# A Three-Helix Minibinder on a Cyanobacterial Glycosyl Transferase Domain

The target is the glycosyl transferase family 28 C-terminal domain-containing protein from Cyanophyceae; the sequence used here may be one domain of it.

Target sequence: MITVTLGTIPFAFNRAIDWLERLLSAGVISESVFVQHGTTDVSILAKYSFVTTTPIVETSFLMKTIGESRLIVSHAGQGLTRGLAAQGACFILVPRLSRYNEHIDDHQLWFARGVEKLGITHCTSLDNFEQAVKCPPPSFKGQIFDEPRLAEHLMQIYPR

Starting minibinder: SSYWEFELRILLLVFREYGMSKEEFIEYLERYFREEGVEDPEQRREMAEYVVRYFQERGEIEPD

Modelled complex:
């Protein structure tokens, strides 16, 4: 099973759904697919009976589904990426890009580039996406960074 | 490397790539911290101003 997760921010990620549909129509993907899509329109996927779509799921359900997947296609959200790496998942990132109105800025792209040095794969083109789905990277297990997060660190300096 | 140092590098890249003013960056950082669960507006402002000073002291953002 392949899991596709786009996060829950109120920006459409149509490009990821279009890429997924192209690989489904070409027969590159012929197994069960679970899609967590937030506010993104997934109606183009309705014709594929082996594709299940849900806007939002509980974190425990998502983690269980990730554990059952041979490949995770994830938006480049920092929290979820850390979770995928902690679980030793096989995953690829598709960063949201501001030029397509997928986010207010390119921080997902900068994050994905920053973790590339650790061996974490990201895709910014359909050709790279297709290649990564056909020949997935090895599973990645690790803690990407040491604690604390920035907010935690600064709250120790500026307590209420 | 620590997570907060990596986060700071990402935030500096956002600042530079979008040509933000310092005030625009402070407003951006306040939203960033709100999304991270910092509910007090005065605390968010202080934290955002700390980040700007952090980069000013390192010569990465122009001084006031």
């Amino acid at each position: 099973m392949i899991t596709v997760t786009l996060g829950t921010i109120p920006f459409a990620f149509n490009r990821a759904i279009d890429w997924l549909e192209r690989l489904l129509s070409a027969g590159v993907i012929s197994e069960s697919v679970f899609v967590q899509h937030g506010t993104t329109d997934v109606s183009i996927l309705a014709k594929y009976s082996f594709v299940t779509t849900t806007p939002i799921v509980e974190t425990s359900f998502l983690m269980k589904t990730i554990g059952e997947s041979r490949l995770i296609v994830s938006h480049a959200g920092q929290g979820l990426t850390r979770g995928l790496a902690a679980q030793g998942a096989c995953f690829i990132l598709v960063p949201r890009l501001s030029r397509y109105n997928e986010h207010i800025d390119d921080h997902q792209l900068w994050f994905a580039r920053g973790v590339e040095k650790l061996g974490i794969t990201h895709c910014t083109s359909l050709d790279n996406f297709e290649q990564a789905v056909k020949c997935p990277p090895p599973s990645f297990k690790g803690q990407i960074f040491d604690e604390p997060r920035l907010a935690e660190h600064l709250m120790q300096i500026y307590p209420r | 490397s620590s997570y907060w140092e990596f986060e700071l590098r990402i935030l500096l890249l956002v600042f530079r790539e979008y040509g933000m003013s310092k005030e625009e960056f402070i407003e951006y950082l306040e939203r960033y911290f709100r999304e991270e669960g910092v509910e007090d507006p005065e605390q968010r402002r202080e934290m955002a101003e700390y980040v700007v000073r952090y980069f000013q002291e390192r010569g990465e953002i122009e001084p006031d």

Every structure and every binding effect described here is computed; none has been measured.

## Helix 1 and helix 2 of the binder

When Glu36Gln is introduced into the starting design, binding to the target is predicted to stay essentially unchanged. Residue 36 lies in the binder's second helix. The substitution removes a negative charge while keeping almost the same size and the ability to hydrogen-bond. The model finds no settled placement for the binder before or after, so no contact can explain the result. The starting design remains the current lead.

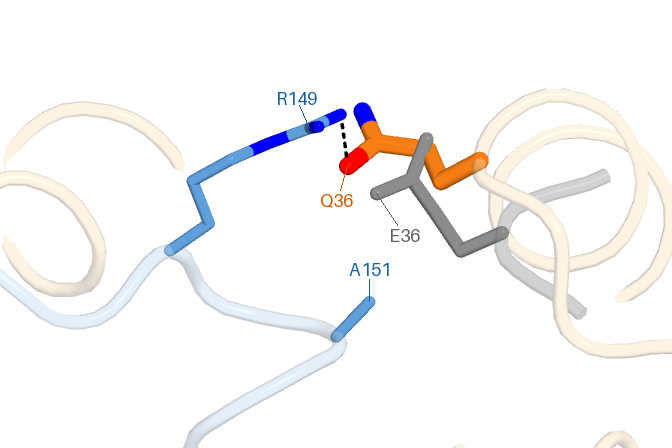
Close-up of Glu36Gln, with the old side chain in gray, the new one in orange, and the target's Arg149 and Ala151 in blue. Only one of the repeated predictions is pictured each time, with dashes for its possible hydrogen bonds; the text counts only contacts that most of the models share.

For the Ile10Asn/Tyr28Ala variant, we'd expect binding to be weaker than the current lead's. Ile10 is a greasy side chain in helix 1, and Tyr28 an aromatic one in helix 2. Asparagine is polar, and alanine gives up the ring and its hydroxyl. Losing nonpolar surface may be the cost, but the placement is unsettled in both models and the two substitutions are not separated. The lead is kept.

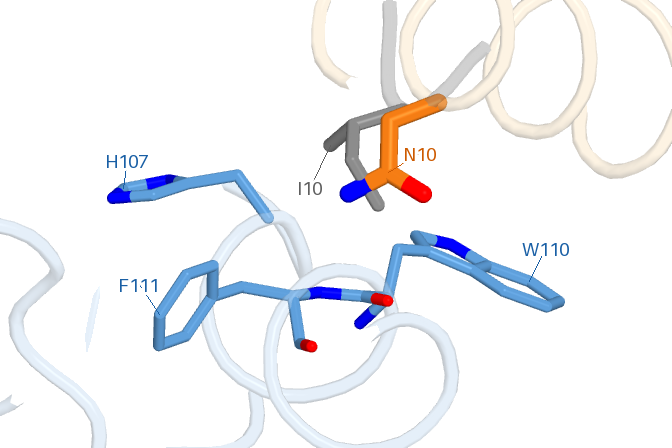
Close-up of Ile10Asn near the target's His107, Trp110 and Phe111.

Next comes Leu8Trp, in helix 1, joined with Asp40Gln, in the loop between helices 2 and 3. Comment on the pair: it seems to hurt predicted binding. Tryptophan is much bulkier than leucine, and glutamine removes the charge of Asp40. Either change could matter, but without a dependable pose the model cannot say which. The current lead carries on unaltered.

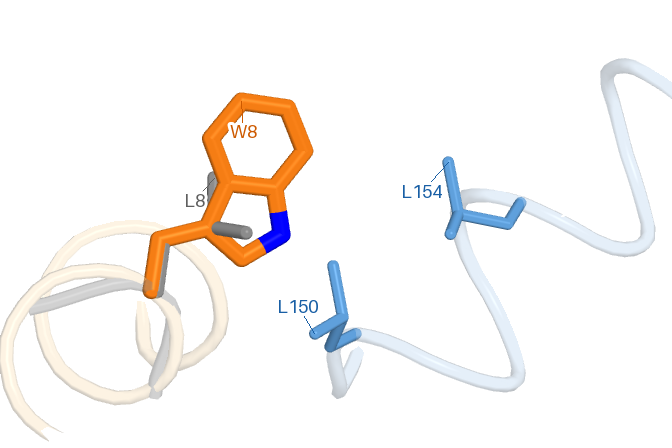
Close-up of Leu8Trp, with the old binder laid onto the new pose and the target's Leu150 and Leu154 drawn.

When Ile10Leu is introduced into the current lead, predicted binding is left essentially unchanged. This is a conservative substitution in helix 1: both side chains are nonpolar and of equal size, differing only in where they branch. That similarity may be why little changes, although the contacts remain undefined on both sides of the comparison. The lead does not change.

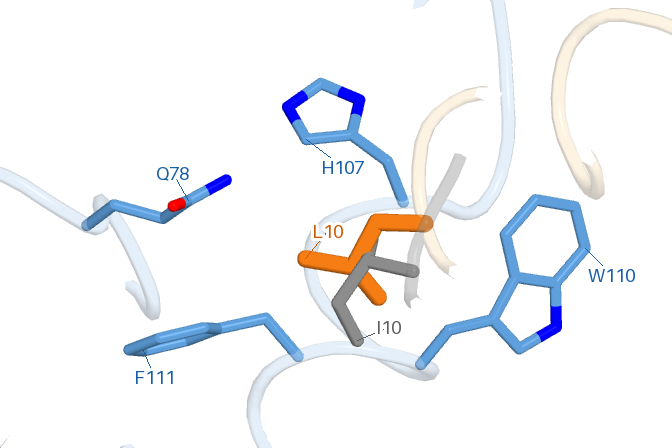
Close-up of Ile10Leu beside the target's Gln78, His107, Trp110 and Phe111.

For the Trp4Tyr/Glu36Asn variant, we'd expect binding to be on par with the current lead's. Tyrosine keeps an aromatic ring at position 4 of helix 1, though a smaller one with a hydroxyl. Asparagine at position 36 is shorter than glutamate and uncharged. No reliable contacts are available to explain the result, and opposing effects could be hidden in the pair. The current lead stays.

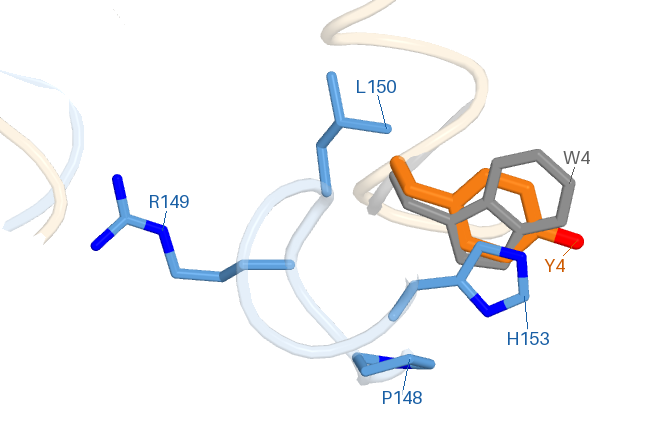
Close-up of Trp4Tyr beside the target's Pro148, Arg149, Leu150 and His153.

The following design pairs Phe6Asp, in helix 1, with Tyr50Gln, in helix 3. Comment on this design: it seems to hurt predicted binding. Both substitutions replace an aromatic ring with a polar side chain, and the aspartate also brings a negative charge. A loss of nonpolar surface is a reasonable inference, but neither model has a settled interface to test it against. The lead is retained.

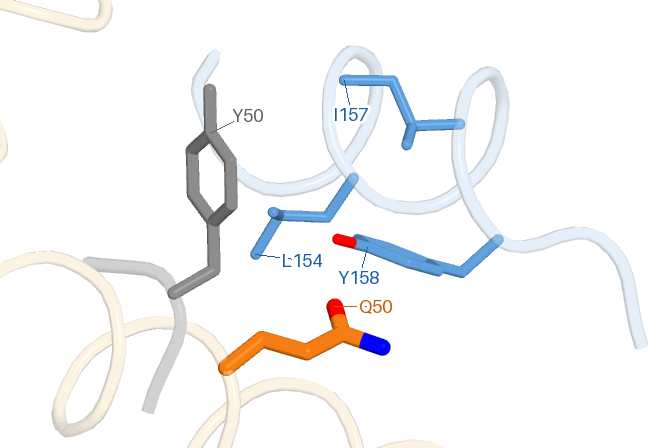
Close-up of Tyr50Gln beside the target's Leu154, Ile157 and Tyr158.

## The charged side of helix 1 and the target's Trp110

When Arg9Glu is introduced into the current lead, predicted binding improves. The substitution reverses the charge at a helix 1 position. The binder now takes up a definite placement on the target, yet Glu9 itself makes no lasting contact there. The contacts therefore do not explain the gain. This design becomes the current lead.

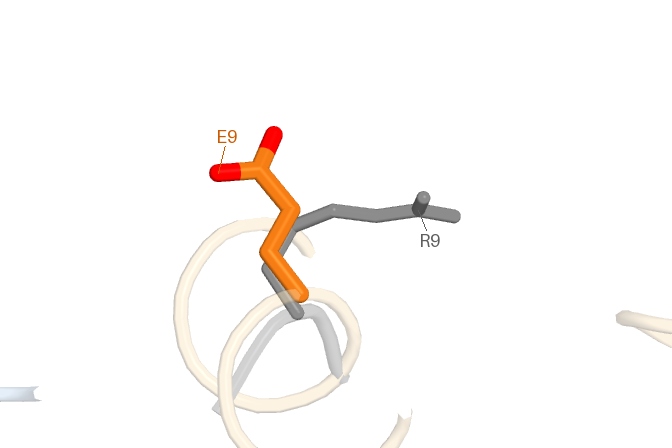
Close-up of Arg9Glu, where no target residue is close enough to be drawn.

For the Leu13Gly variant, we'd expect binding to be on par with the current lead's. In the lead, Leu13 of helix 1 rests against the target's Trp110. Glycine has no side chain to do this, but its backbone forms a hydrogen bond to Trp110. Around it, the binder's Phe6 gains contact with the target's Val115 and Val14 shifts from Trp110 to His107, while Tyr18 loses its hydrogen bond to the target's Asp106 and Tyr3 its contact with Gln78. These gains and losses may roughly cancel. The lead is unchanged.

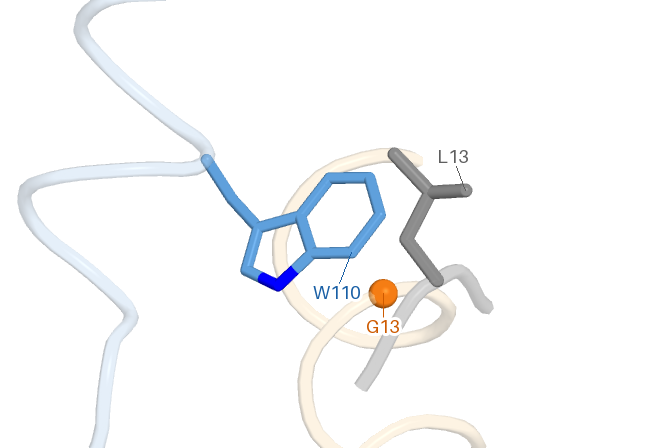
Close-up of Leu13Gly at the target's Trp110.

## The target's Leu150 and its neighbors

Glu7Asp, in helix 1, is combined with Arg31Thr, in helix 2. Comment on the combination: it seems to hurt predicted binding. Glu7's side chain hydrogen-bonds to the backbone of the target's Leu150 and also lies against that residue, whereas Arg31 only grazes the target's Ile104. With both replaced, the model no longer holds a settled placement. Aspartate carries the same charge on a shorter side chain, so it may fail to reach Leu150, but the pair leaves this unproven. The lead stays in place.

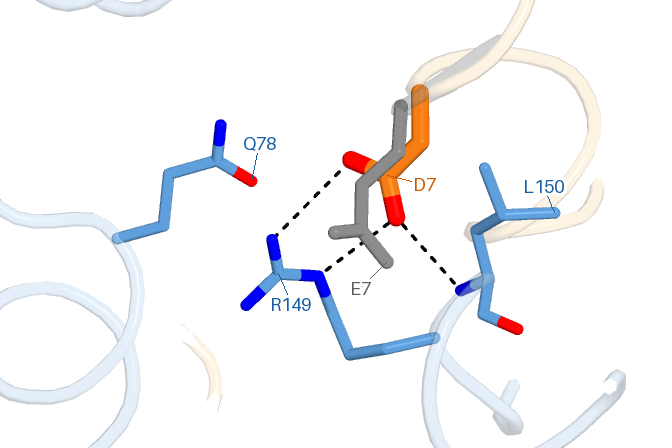
Close-up of Glu7Asp beside the target's Gln78, Arg149 and Leu150.

When Phe33Met is introduced into the current lead, predicted binding is left essentially unchanged. Phe33, in helix 2, sits against the target's Leu150, Ala151 and Leu154, and Met33 covers the same residues. Methionine is also large and nonpolar, which probably lets it stand in for the ring. In helix 3, Gln43 loses a hydrogen bond to the backbone of the target's Tyr158, and Met47 loses contact with Ala151 and Tyr158, without an evident penalty. The lead remains.

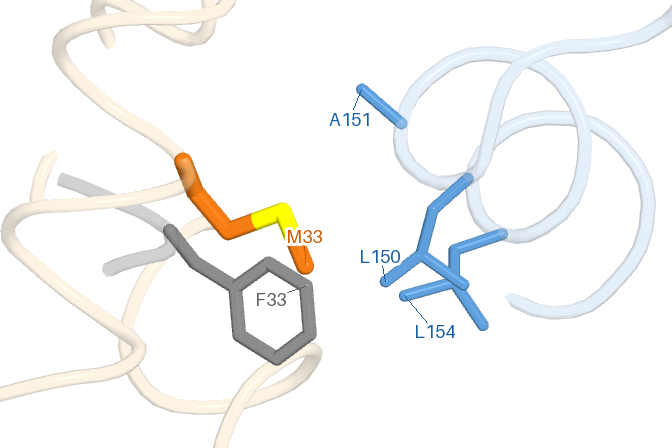
Close-up of Phe33Met against the target's Leu150, Ala151 and Leu154.

## The target's Asp105 and Asp106 loop

For the Tyr18Glu/Glu35Arg variant, we'd expect binding to be stronger than the current lead's. In helix 1, Tyr18 hydrogen-bonds to the target's Ser98 and Asp106 and lies against Trp110. Glu18 gives this up and sits near Asp106, a like charge that should be unfavorable. In helix 2, Glu35 lightly meets the target's His103 and Ile104, and Arg35 lightly meets Ile104. Placing a positive charge close to this acidic loop may help, but the direct contacts do not account for the gain, and the two substitutions are not separated. Both are carried forward in the new lead.

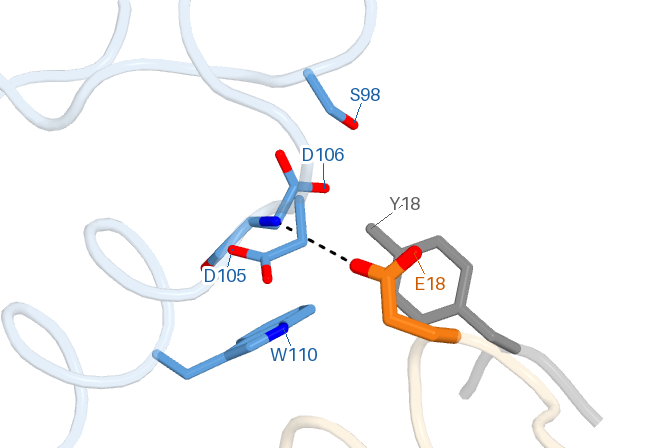
Close-up of Tyr18Glu beside the target's Ser98, Asp105, Asp106 and Trp110.

Ile10Asn returns, now with Tyr28Met. Comment on this pairing: it seems to hurt predicted binding badly. In the lead, Ile10 lies against the target's Trp110, while Tyr28 both hydrogen-bonds to Asp105 and lies against it. With the pair in place, the model loses its settled pose. Asparagine is a poor match for an aromatic surface, and methionine cannot replace tyrosine's hydroxyl; either loss, or both, may be responsible. The current lead survives.

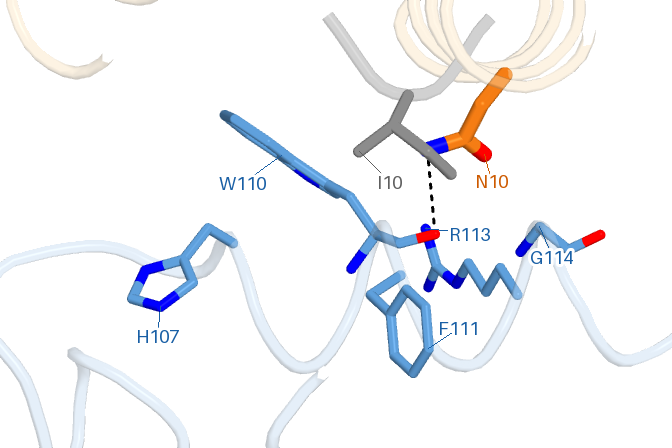
Close-up of Ile10Asn beside the target's His107, Trp110, Phe111, Arg113 and Gly114.

## The nonpolar pocket around Phe145

When Phe6Tyr/Glu42Gln is introduced into the current lead, binding is predicted to weaken. Phe6, in helix 1, fills a nonpolar area formed by the target's Phe111, Gly114, Val115 and Phe145. Tyr6 keeps contact with Phe145 but otherwise meets Lys117. In helix 3, Glu42 loses its salt bridge with the target's Arg160 on becoming glutamine. Elsewhere, Tyr3 gains contact with the target's Asp146, and Tyr28 loses its hydrogen bond to Asp105. The added hydroxyl may suit the pocket poorly, though the lost charge pair could contribute too. The lead is not replaced.

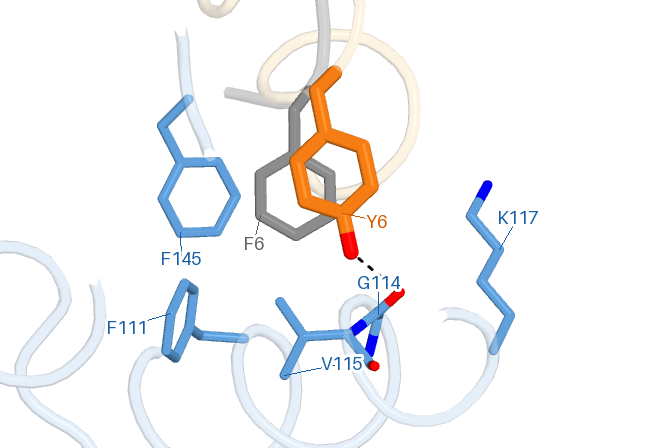
Close-up of Phe6Tyr beside the target's Phe111, Gly114, Val115, Lys117 and Phe145.

For the Glu7Ile variant, we'd expect binding to be weaker than the current lead's. This substitution stands alone. Ile7 still lies against the target's Leu150, but it cannot make the hydrogen bond that Glu7's side chain gives to the Leu150 backbone. Losing that polar partner is the likely reason, since the nonpolar contact persists. Glutamate stays at position 7 in the lead.

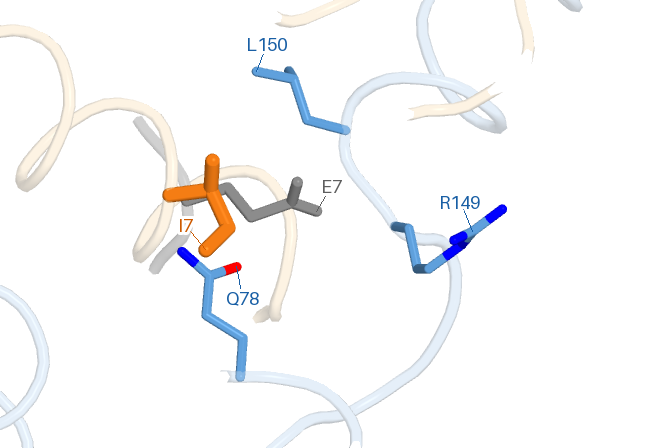
Close-up of Glu7Ile beside the target's Gln78, Arg149 and Leu150.

## Helix 1 between Trp110 and Arg113

Val14Gly, in helix 1, is joined with Tyr32Phe, in helix 2. Comment on the pair: it seems to help predicted binding greatly. Val14 rests on the target's Trp110, and Gly14 hardly meets it. Residue 32 has only light contact with the target's His107 and Leu150, with or without its hydroxyl. The clearer gains lie elsewhere in helix 1: Glu7 forms a salt bridge with the target's Arg149, Glu17 forms one with Arg113 while leaving Trp110, and Leu13 settles against Arg113. These new charge pairs may explain the improvement, but neither substitution can claim it alone. The design becomes the current lead.

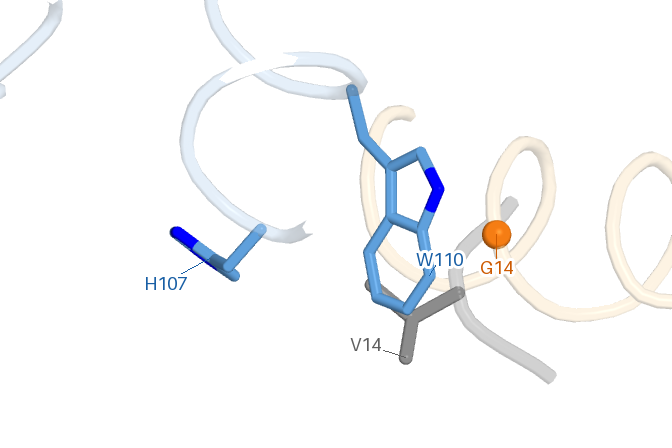
Close-up of Val14Gly beside the target's His107 and Trp110.

## The start of helix 1

When Tyr3Gln/Phe33Asn is introduced into the current lead, binding is predicted to weaken. Tyr3 hydrogen-bonds to the target's Gln78, pairs backbone to backbone with Asp146, and lies against Phe145, Glu147 and Arg149. Gln3 keeps the backbone pairing and the contacts with Phe145 and Arg149, but loses the rest. Asn33 retains only a slight touch on the target's Leu154. The Glu7–Arg149 salt bridge also disappears. Replacing two aromatic rings with polar side chains probably costs nonpolar contact, with the shares unknown. The lead holds.

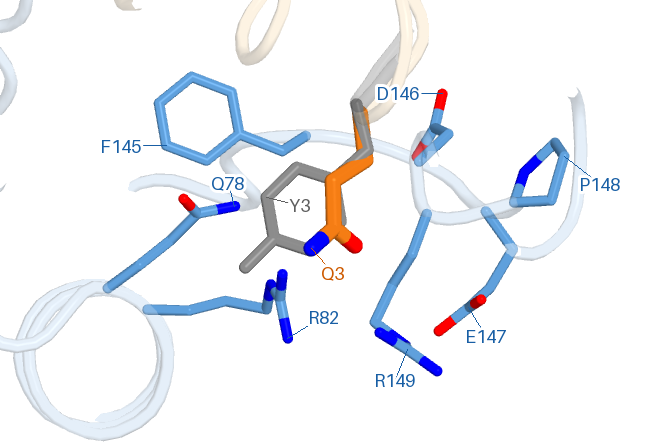
Close-up of Tyr3Gln beside the target's Gln78, Arg82, Phe145, Asp146, Glu147, Pro148 and Arg149.

For the Tyr3Glu/Glu42Ala variant, we'd expect binding to be weaker than the current lead's. Glu3 keeps the hydrogen bond to the target's Gln78 and the backbone pairing with Asp146, and adds a salt bridge with Arg82. It loses contact with Glu147. Residue 42 has no lasting target contact in either design. The missing aromatic surface at position 3 may outweigh the new charge pair, although the partner substitution prevents a firm assignment. The lead is again kept.

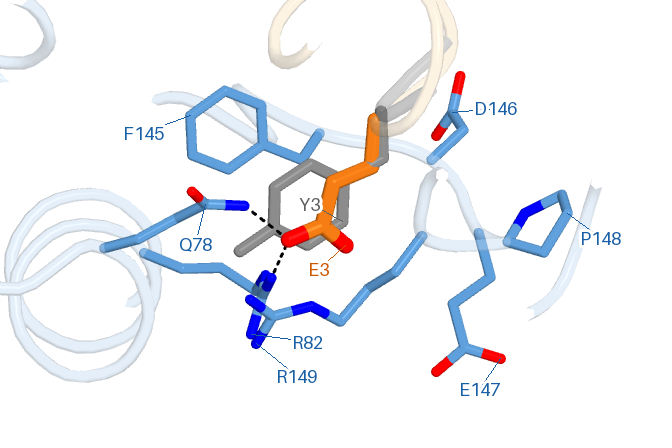
Close-up of Tyr3Glu beside the target's Gln78, Arg82, Phe145, Asp146, Glu147, Pro148 and Arg149.

## Helix 2 over Asp105

Tyr28Met now appears by itself. Comment on this substitution: it seems to hurt predicted binding. Tyr28 hydrogen-bonds to the target's Asp105 and lies against both Asp105 and Trp110; Met28 keeps only Trp110. Arg31 compensates in part with a salt bridge to Asp105, and Met20 gains contact with Trp110, but Val38 and Met47 lose contact with the target's Met155 and Tyr158, respectively. The lost hydroxyl is a likely factor. The current lead is not displaced.

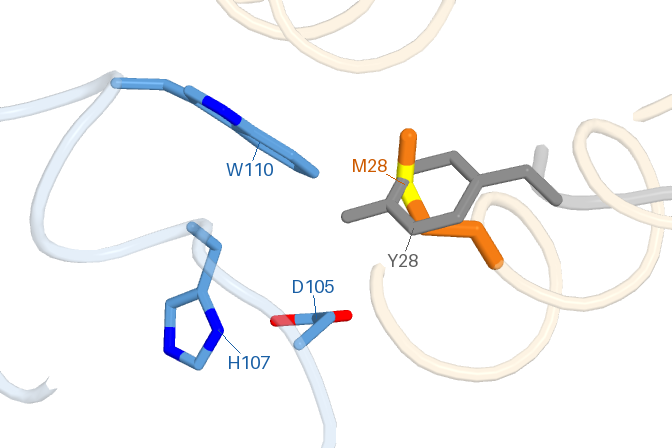
Close-up of Tyr28Met beside the target's Asp105, His107 and Trp110.

## The complete interface

The overall best is the design that introduced Val14Gly/Tyr32Phe, which also carries Arg9Glu and Tyr18Glu/Glu35Arg. Its binding is predicted to be far stronger than the starting design's.

Best minibinder: SSYWEFELEILLLGFREEGMSKEEFIEYLERFFRREGVEDPEQRREMAEYVVRYFQERGEIEPD

In its modelled complex, Glu9 forms a salt bridge with the target's Lys117, and Arg35 forms one with Asp105.

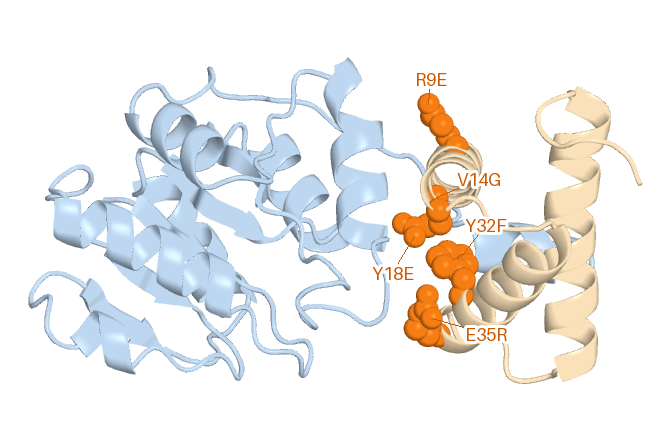
The whole final complex, with the target in pale blue, the binder in pale orange, and the side chains that differ from the start as orange spheres.

## What this target wants from a binder

The predictions favor a nonpolar helix 1 face with acids placed opposite the target's basic residues. Position 10 should stay greasy: leucine serves as well as isoleucine, while asparagine appears only in weaker designs, always with a partner. Position 6 favors phenylalanine, and position 3 favors tyrosine, though their replacements were also tested only in pairs. Position 7 wants glutamate, whose side chain reaches the target's Leu150 backbone; isoleucine alone weakens predicted binding.

In helix 2, Tyr28 is worth keeping for its contact with Asp105, as methionine alone is predicted to be worse. Position 33 needs a large nonpolar side chain: methionine matches phenylalanine, whereas asparagine belongs to a weaker pair. Not every contact is essential, since Leu13Gly alone costs little.

Charge should be matched to its surroundings. Acids suit the neighborhood of the target's Arg113, Lys117 and Arg149, and a base suits Asp105. Glu18 near Asp106 is tolerated within a successful pair, but that does not make an acid there desirable. What to avoid, above all, is polar replacement of the buried-type side chains at positions 6, 10 and 33, and loss of the specific polar contacts made by Glu7 and Tyr28.